# Side-chain changes in a minibinder against an Arcobacteraceae methyltransferase

A phenylalanine on a strand marks this site on a class I SAM-dependent methyltransferase from Arcobacteraceae, with neighboring strands and an acidic loop nearby. The binder is a 76-residue helical miniprotein. All structures and binding effects described here are predicted by computation, not measured in experiments.

Target sequence: MNKFDERAKDWDKKRTTLDRTEACIENIKKNIDLNKIRNILEYGCGTGLLSFSLKNDSNEVLGLDSSIGMVEEFNNKVKEQNLTNIKAFKHDIQNDELSENCFDLIIISMSLHHIEDLDIFFKKAYKALKEGGILCINDLEKEDGSFHKKYNNEGVFHFGFSQEELENISLKFGLKEFKYERVFVFKRDYGDFPLFNFYAVKV

Starting binder: MGKLGFSTAEGIEESLDNFEKVYKEPPLRDFFINAAKLIFDLNVKKVPKKDAKKLRKRFKKLDKKMKKGYREYLAQ

Structure prediction before any mutation:
């Protein structure tokens, strides 16, 4: 693999990441009045592309990620922009306790398929939401395991999700009032991979 | 960095080290200070009593520093 081939792959990956993130945000804005949302959690925040797009003059965005390297880069951006309404902390949902009744909106984007025990995630997310708070899941529709095959499915515990299974586990932990919308499609040589936004409410 | 984040004494120490690196520039708003405190309080209950006592003393000092830093920022 030569240097130009690697740069072309990086450019296409960066463009695709920006496009899917924009599609996710546009769908959130369509379905949620962000002016009424004060306290936002992004779980699995990475370097913050989605979190930085969600912040506004009246809200506060907390990012949590299990990778200290991701958290450090996120917070480097915060320092560089001198922002006081956005920050990331290191957190591992499977081992660490999470705040209760704190968030109006919890978002997890492209990270849920890396969380082995979904019951732990949904239980902690439900407890962390305020009454009337919204969980938003942005992830792959159910697929055959070919989406991450390039990386040997390393760290992938779920090959996407169906609407039915998200609704069932949400109900199990007390979330209701579901919405499911396809927001983006990854186009690859070996197939198309739809991405959805799924919404559930703590009522 | 341990597999256990906030769930062991060692993991809590590492998380407090990270808070001390980031709390000044820019200073943390009350929302983030309170989020850190809530996460700390829930997880410190899960470690041995003698370790929890030391960690609570350390967090109390850090909490004061974080709150002072934000108040000074607001006064500018």
């Amino acid at each position: 693999m030569n240097k130009f081939d690697e740069r072309a792959k990086d450019w296409d990956k960066k463009r695709t990441t920006l496009d899917r993130t924009e599609a996710c945000i546009e769908n959130i804005k369509k379905n949620i009045d962000l002016n009424k949302i004060r306290n936002i959690l992004e779980y699995g925040c990475g370097t913050g592309l989605l979190s930085f797009s969600l912040k506004n003059d009246s809200n506060e965005v907390l990012g949590l990620d299990s990778s200290i390297g991701m958290v450090e880069e996120f917070n480097n951006k915060v320092k560089e922009q001198n922002l006081t309404n956005i920050k990331a902390f290191k957190h591992d949902i499977q081992n660490d306790e999470l705040s209760e009744n704190c968030f109006d909106l919890i978002i997890i984007s492209m990270s849920l398929h890396h969380i082995e025990d979904l019951d732990i995630f949904f239980k902690k997310a439900y407890k962390a939401l305020k009454e009337g708070g919204i969980l938003c899941i942005n992830d792959l529709e159910k697929e055959d395991g070919s989406f991450h095959k390039k990386y040997n499915n390393e760290g992938v515990f779920h090959f996407g999700f169906s609407q039915e299974e998200l609704e069932n586990i949400s109900l199990k932990f007390g979330l209701k009032e579901f919405k499911y919308e396809r927001v983006f499609v990854f186009k690859r040589d070996y197939g198309d991979f739809p991405l959805f936004n799924f919404y559930a409410v703590k009522v | 960095m341990g597999k256990l984040g906030f769930s062991t004494a060692e993991g809590i120490e590492e998380s407090l080290d990270n808070f001390e690196k980031v709390y000044k520039e820019p200073p943390l708003r009350d929302f983030f200070i309170n989020a850190a405190k809530l996460i700390f309080d829930l997880n410190v209950k899960k470690v041995p009593k003698k370790d929890a006592k030391k960690l609570r003393k350390r967090f109390k000092k850090l909490d004061k520093k974080m709150k002072k830093g934000y108040r000074e920022y607001l006064a500018q």

Each mutant is made from and compared with the parent, the best design so far. Changes carry forward only where stated.

## The strands and their flanks

F19W enlarges a residue in binder helix 1 that rests against target Phe89. The change is predicted to be helpful and joins the parent. Trp19 keeps the same partner, perhaps covering it better with its broader ring, and binder Val22 reaches target Asn75.

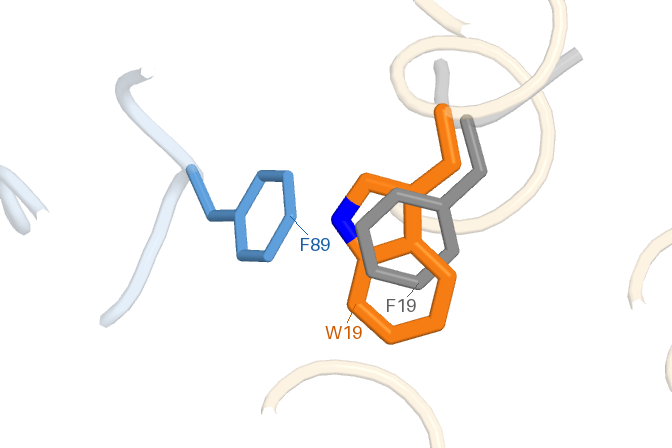
F19W, with the old side chain in gray, the new one in orange and target Phe89 in blue. Each close-up shows one of several predicted models, with close polar atoms joined by dashes; the text counts only contacts that most of the models share.

G2S+R29N+F32H alters binder Gly2, which grazes target Lys90; Arg29, which forms a salt bridge with target Glu60 and hydrogen bonds with Thr84; and Phe32, which lies against target Val61, Leu62 and Asn85 through Lys87. Computed binding goes down. Asn29 hydrogen-bonds to Glu60 and the Thr84 backbone, while His32 keeps most of the old ring's neighbors. Histidine may be too polar here, though its effect is not isolated.

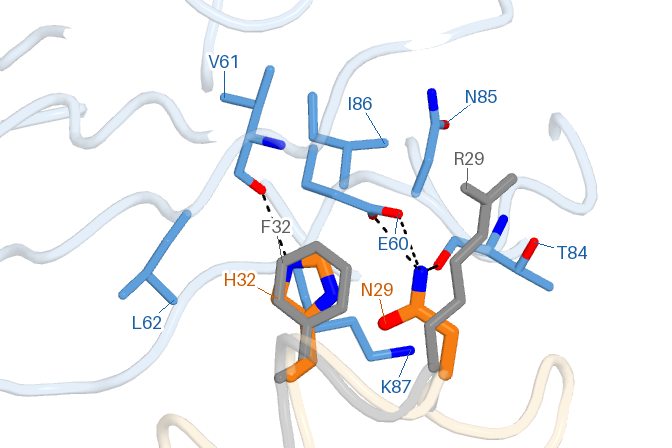
F32H and R29N beside target Glu60, Leu62, Thr84 and Lys87.

W19I+F32N removes the binder's rings over target Phe89 and the Leu62 patch. This mutant is predicted to be very harmful. No reliable bound arrangement emerges, so lost aromatic packing is only a plausible explanation.

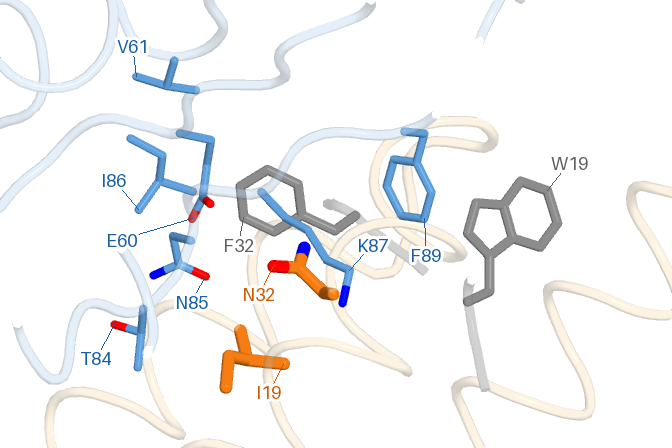
F32N and W19I with target Val61, Lys87 and Phe89.

E25A+R29K changes two binder loop residues that form salt bridges with target Lys79 and Glu60, respectively. The pair is computed to be unfavorable. Ala25 touches Lys79 without pairing charges, and Lys29 keeps its salt bridge but drops the hydrogen bonds to target Thr84. Either loss could matter.

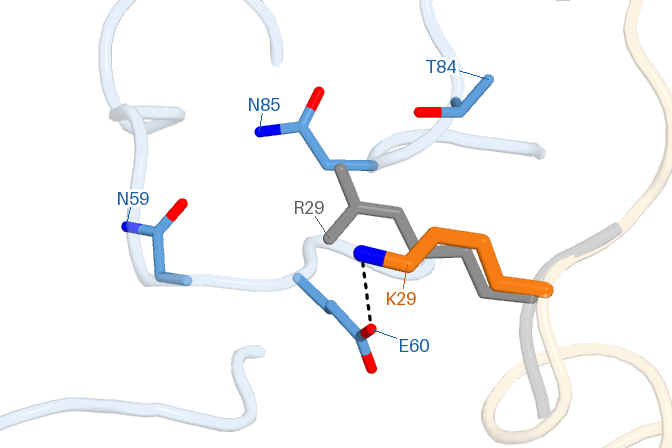
R29K near target Glu60, Thr84 and Asn85.

In binder helix 2, A36L+L38N replaces an alanine against target Phe89 and a leucine against target Ser99. Computed binding goes up sharply, and this mutant becomes the parent. Leu36 offers Phe89 more nonpolar surface, while Asn38 stays on Ser99 and hydrogen-bonds to the target's Glu100 backbone. Each seems suited to its surroundings, but their contributions cannot be separated.

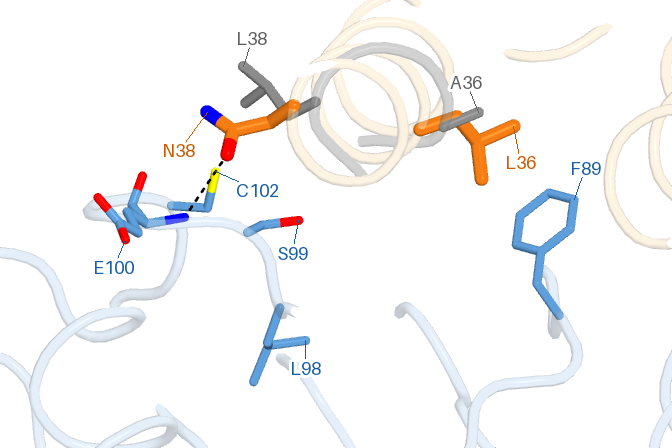
L38N and A36L with target Phe89, Ser99 and Glu100.

R29K+F32Q alters the binder's link to target Glu60 and Thr84 along with its ring on the Leu62 patch. The combination is predicted to diminish binding greatly. Lys29 makes neither the salt bridge nor the hydrogen bonds, and Gln32 only skims the strands, suggesting that adjacent anchors loosen together.

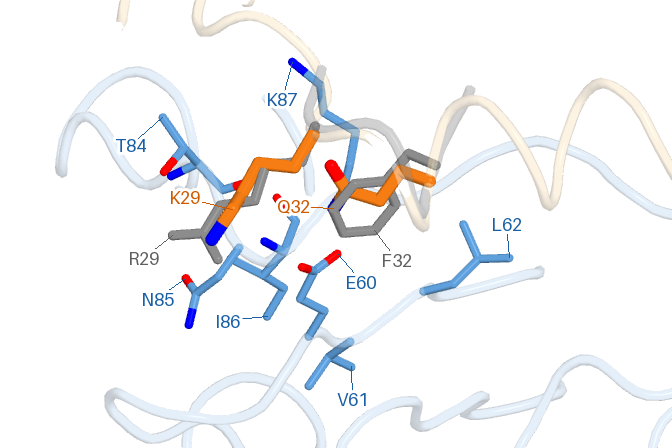
F32Q and R29K facing target Glu60, Leu62 and Thr84.

R29N+A35V+R71K changes binder Arg29 again, plus Ala35, whose backbone hydrogen-bonds to target Ser99, and Arg71, which has no lasting target contact. The result is predicted to be neutral. Val35 loses the Ser99 bond, but Asn29 bonds to target Glu60 and the Thr84 backbone, which may largely substitute for arginine's contacts. That points toward F32H in the earlier mutant containing R29N.

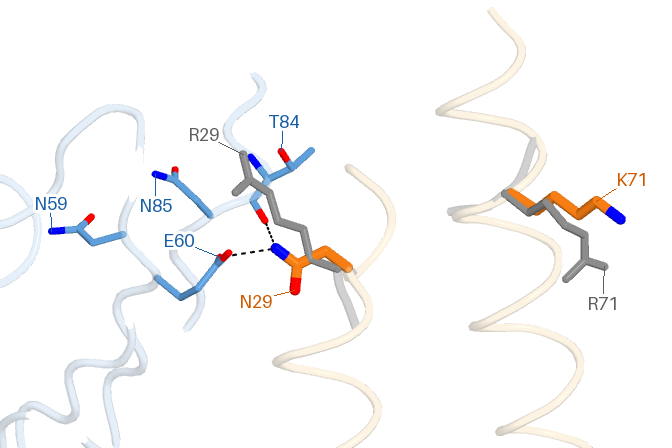
R29N and R71K, with target Glu60 and Thr84.

## The acidic loop and the rim

S7P+N43Q+Y70W replaces binder Ser7, which brushes target Asn95; Asn43, bonded to the target's Glu97 backbone; and Tyr70, which lacks a steady partner. The set is predicted to be beneficial and is carried forward. Gln43 keeps the bond and reaches target Asp96, Trp70 meets target Thr84, and Pro7 remains peripheral. The longer reach of Gln43 and Trp70 may outweigh binder Phe6 losing hold of Asp96.

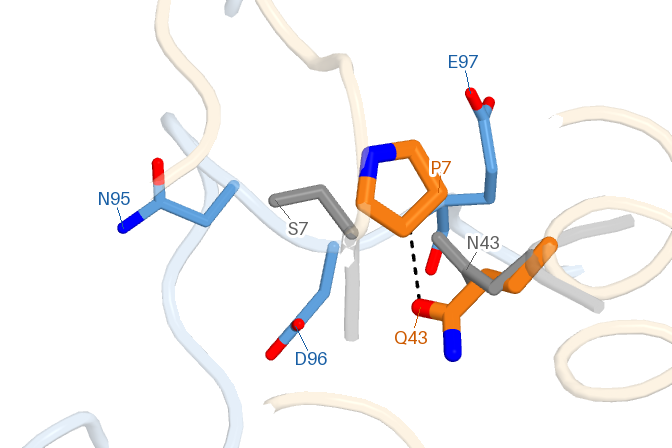
N43Q and S7P beside target Asn95, Asp96 and Glu97.

E14D shortens an acidic residue in binder helix 1 that hardly meets target Lys90. It is predicted to be harmless. Asp14 retains the charge and the marginal contact, probably leaving little to alter.

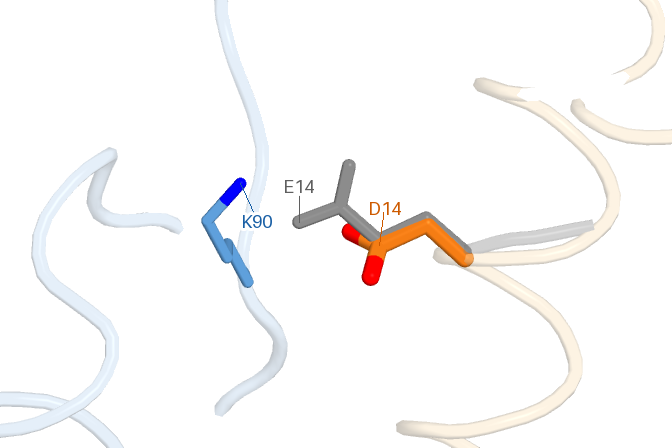
E14D near target Lys90.

K3A trims a binder lysine lying loosely by target Gln94 and Asn95. Computed binding stays about level. Ala3 has no persistent contact, suggesting that the lysine contributes little.

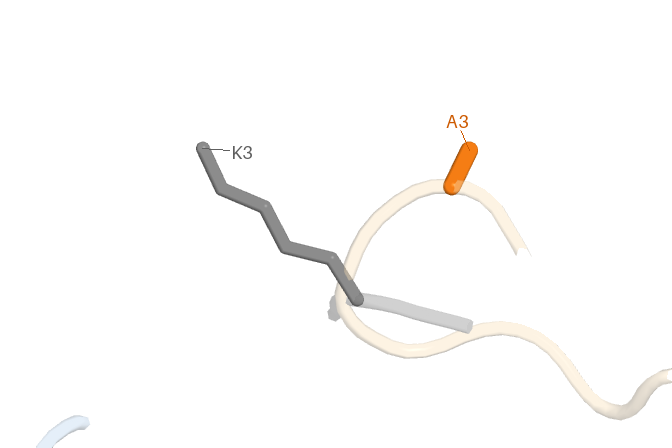
K3A, with the old binder laid onto the new pose.

N18Q lengthens a residue in binder helix 1 that just reaches target Ile68 and Lys90. The change is computed to be neutral. Gln18 lies against target Phe89 and Lys90 and bonds to the latter's backbone, so the contacts do not explain the lack of gain.

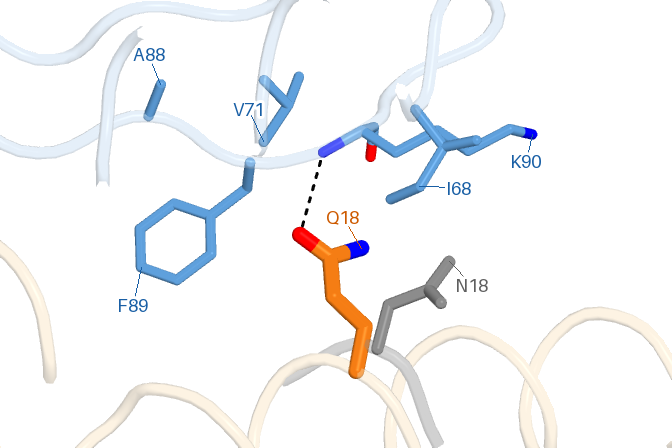
N18Q with target Ile68, Phe89 and Lys90.

L4Y+P26Q changes binder Leu4, against target Ile120, and binder Pro26, against target Val78 and Thr84. Computed binding hardly moves. Tyr4 and Gln26 hydrogen-bond to target Glu116 and Lys87, respectively. Losses may offset this: binder Val22 gives up its backbone bond to Lys87, and binder Glu25 its salt bridge.

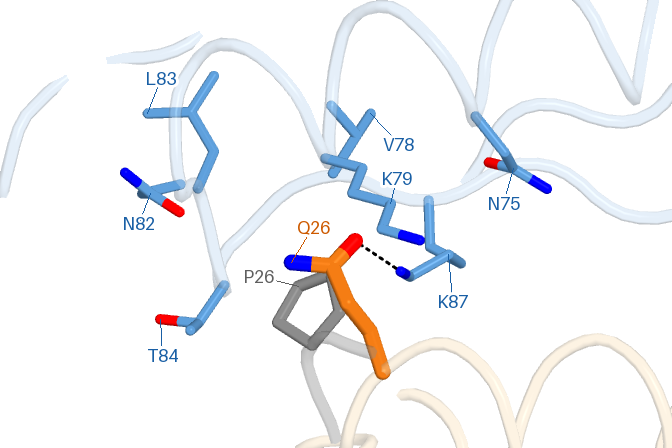
P26Q among target Val78, Lys79, Thr84 and Lys87.

E14W puts an aromatic ring in place of the binder glutamate that grazes target Lys90. It is predicted to be strongly deleterious. The complex cannot be placed with confidence, so contacts offer no explanation. Since aspartate is tolerated, added bulk or lost charge may be responsible.

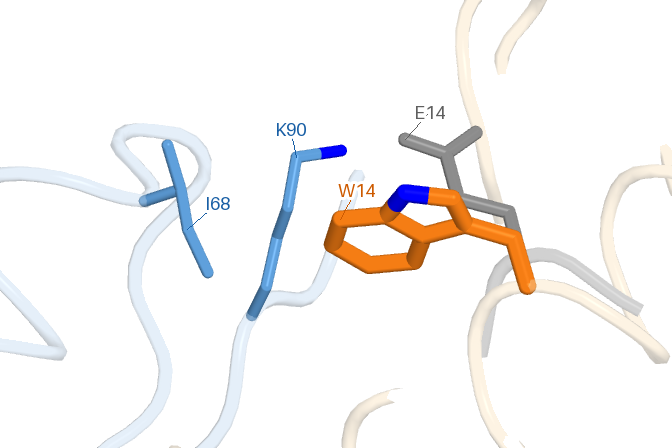
E14W laid onto the parent's pose, near target Ile68 and Lys90.

## The surface around target Thr84 and Glu60

P7Q+E25Q+Y73L changes binder Pro7, loosely near target Asn95 and Glu97; Glu25, paired with target Lys79; and Tyr73, against target Thr84. Computed binding goes down steeply. Gln7 stays peripheral, Gln25 trades the salt bridge for a backbone bond to target Lys87, and Leu73 scarcely reaches Thr84. The losses of charge and aromatic contact may compound each other.

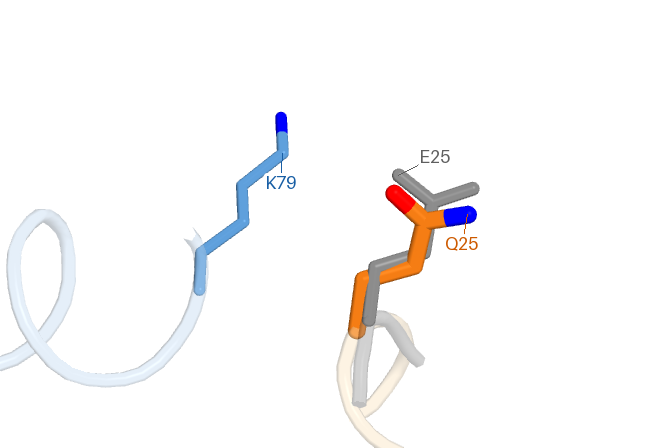
E25Q beside target Lys79.

R29Y alone replaces the binder arginine linking target Glu60 and Thr84. The change is predicted to be harmful. Tyr29 merely leans on Glu60, presumably because its rigid ring cannot arrange the polar bonds available to arginine or asparagine.

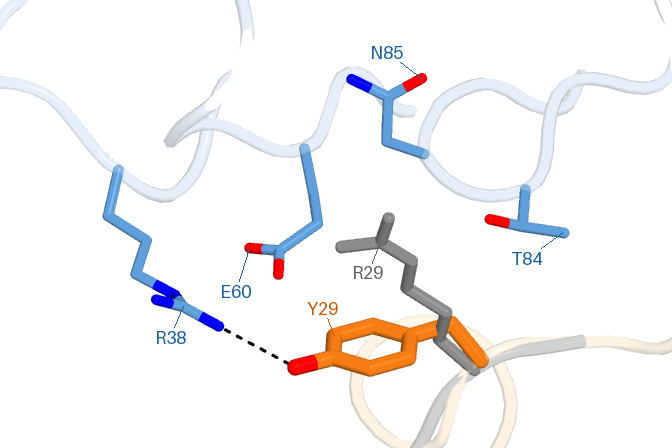
R29Y with target Arg38, Glu60, Thr84 and Asn85.

M1L+F31L changes binder Met1, which has no stable contact, and Phe31, which nestles among target Asn39, Glu60, Leu62 and Phe103. This mutant is computed to be unfavorable. Leu1 remains free, while Leu31 misses Leu62 and Phe103, making lost hydrophobic contact the likelier cause.

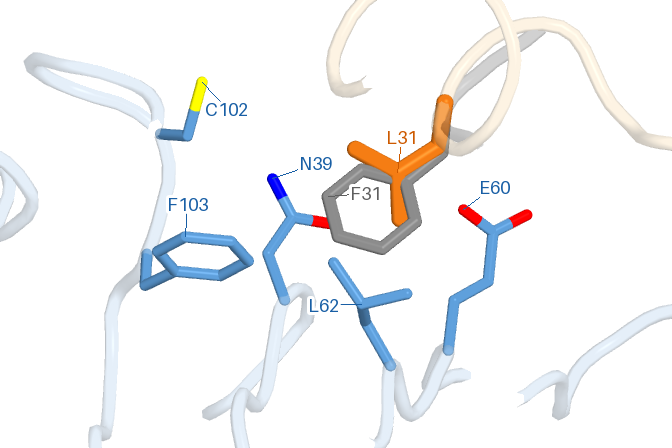
F31L near target Asn39, Glu60, Leu62 and Phe103.

## The whole interface

The best design carries S7P+F19W+A36L+L38N+N43Q+Y70W. It is predicted to bind far better than the start, with a confidently modelled interface.

Final binder: MGKLGFPTAEGIEESLDNWEKVYKEPPLRDFFINALKNIFDLQVKKVPKKDAKKLRKRFKKLDKKMKKGWREYLAQ

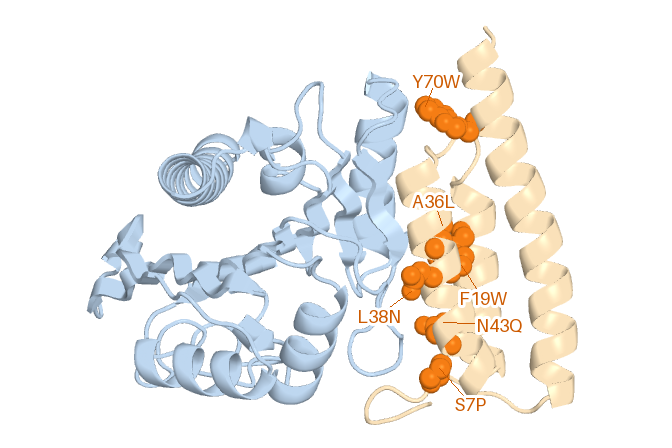
The final complex, with the target pale blue, the binder pale orange and side chains that differ from the start as orange spheres.

The predictions favor hydrophobic cover over the target's strands: tryptophan at binder position 19 against target Phe89, and phenylalanines at binder positions 31 and 32 around target Leu62. Leucine at binder position 36, amides at 38 and 43 that bond to the acidic loop's backbone, and tryptophan at 70 are also favored, although only as members of groups.

Binder position 29 appears to need polar bonds to both target Glu60 and Thr84, as arginine supplies, and the predictions support keeping binder Glu25 and Tyr73. They argue against tryptophan at 14 and tyrosine at 29 and, from combined changes, against lysine at 29, leucine at 31 and polar residues at 32. Extra hydrogen bonds at the rim do not necessarily raise predicted binding.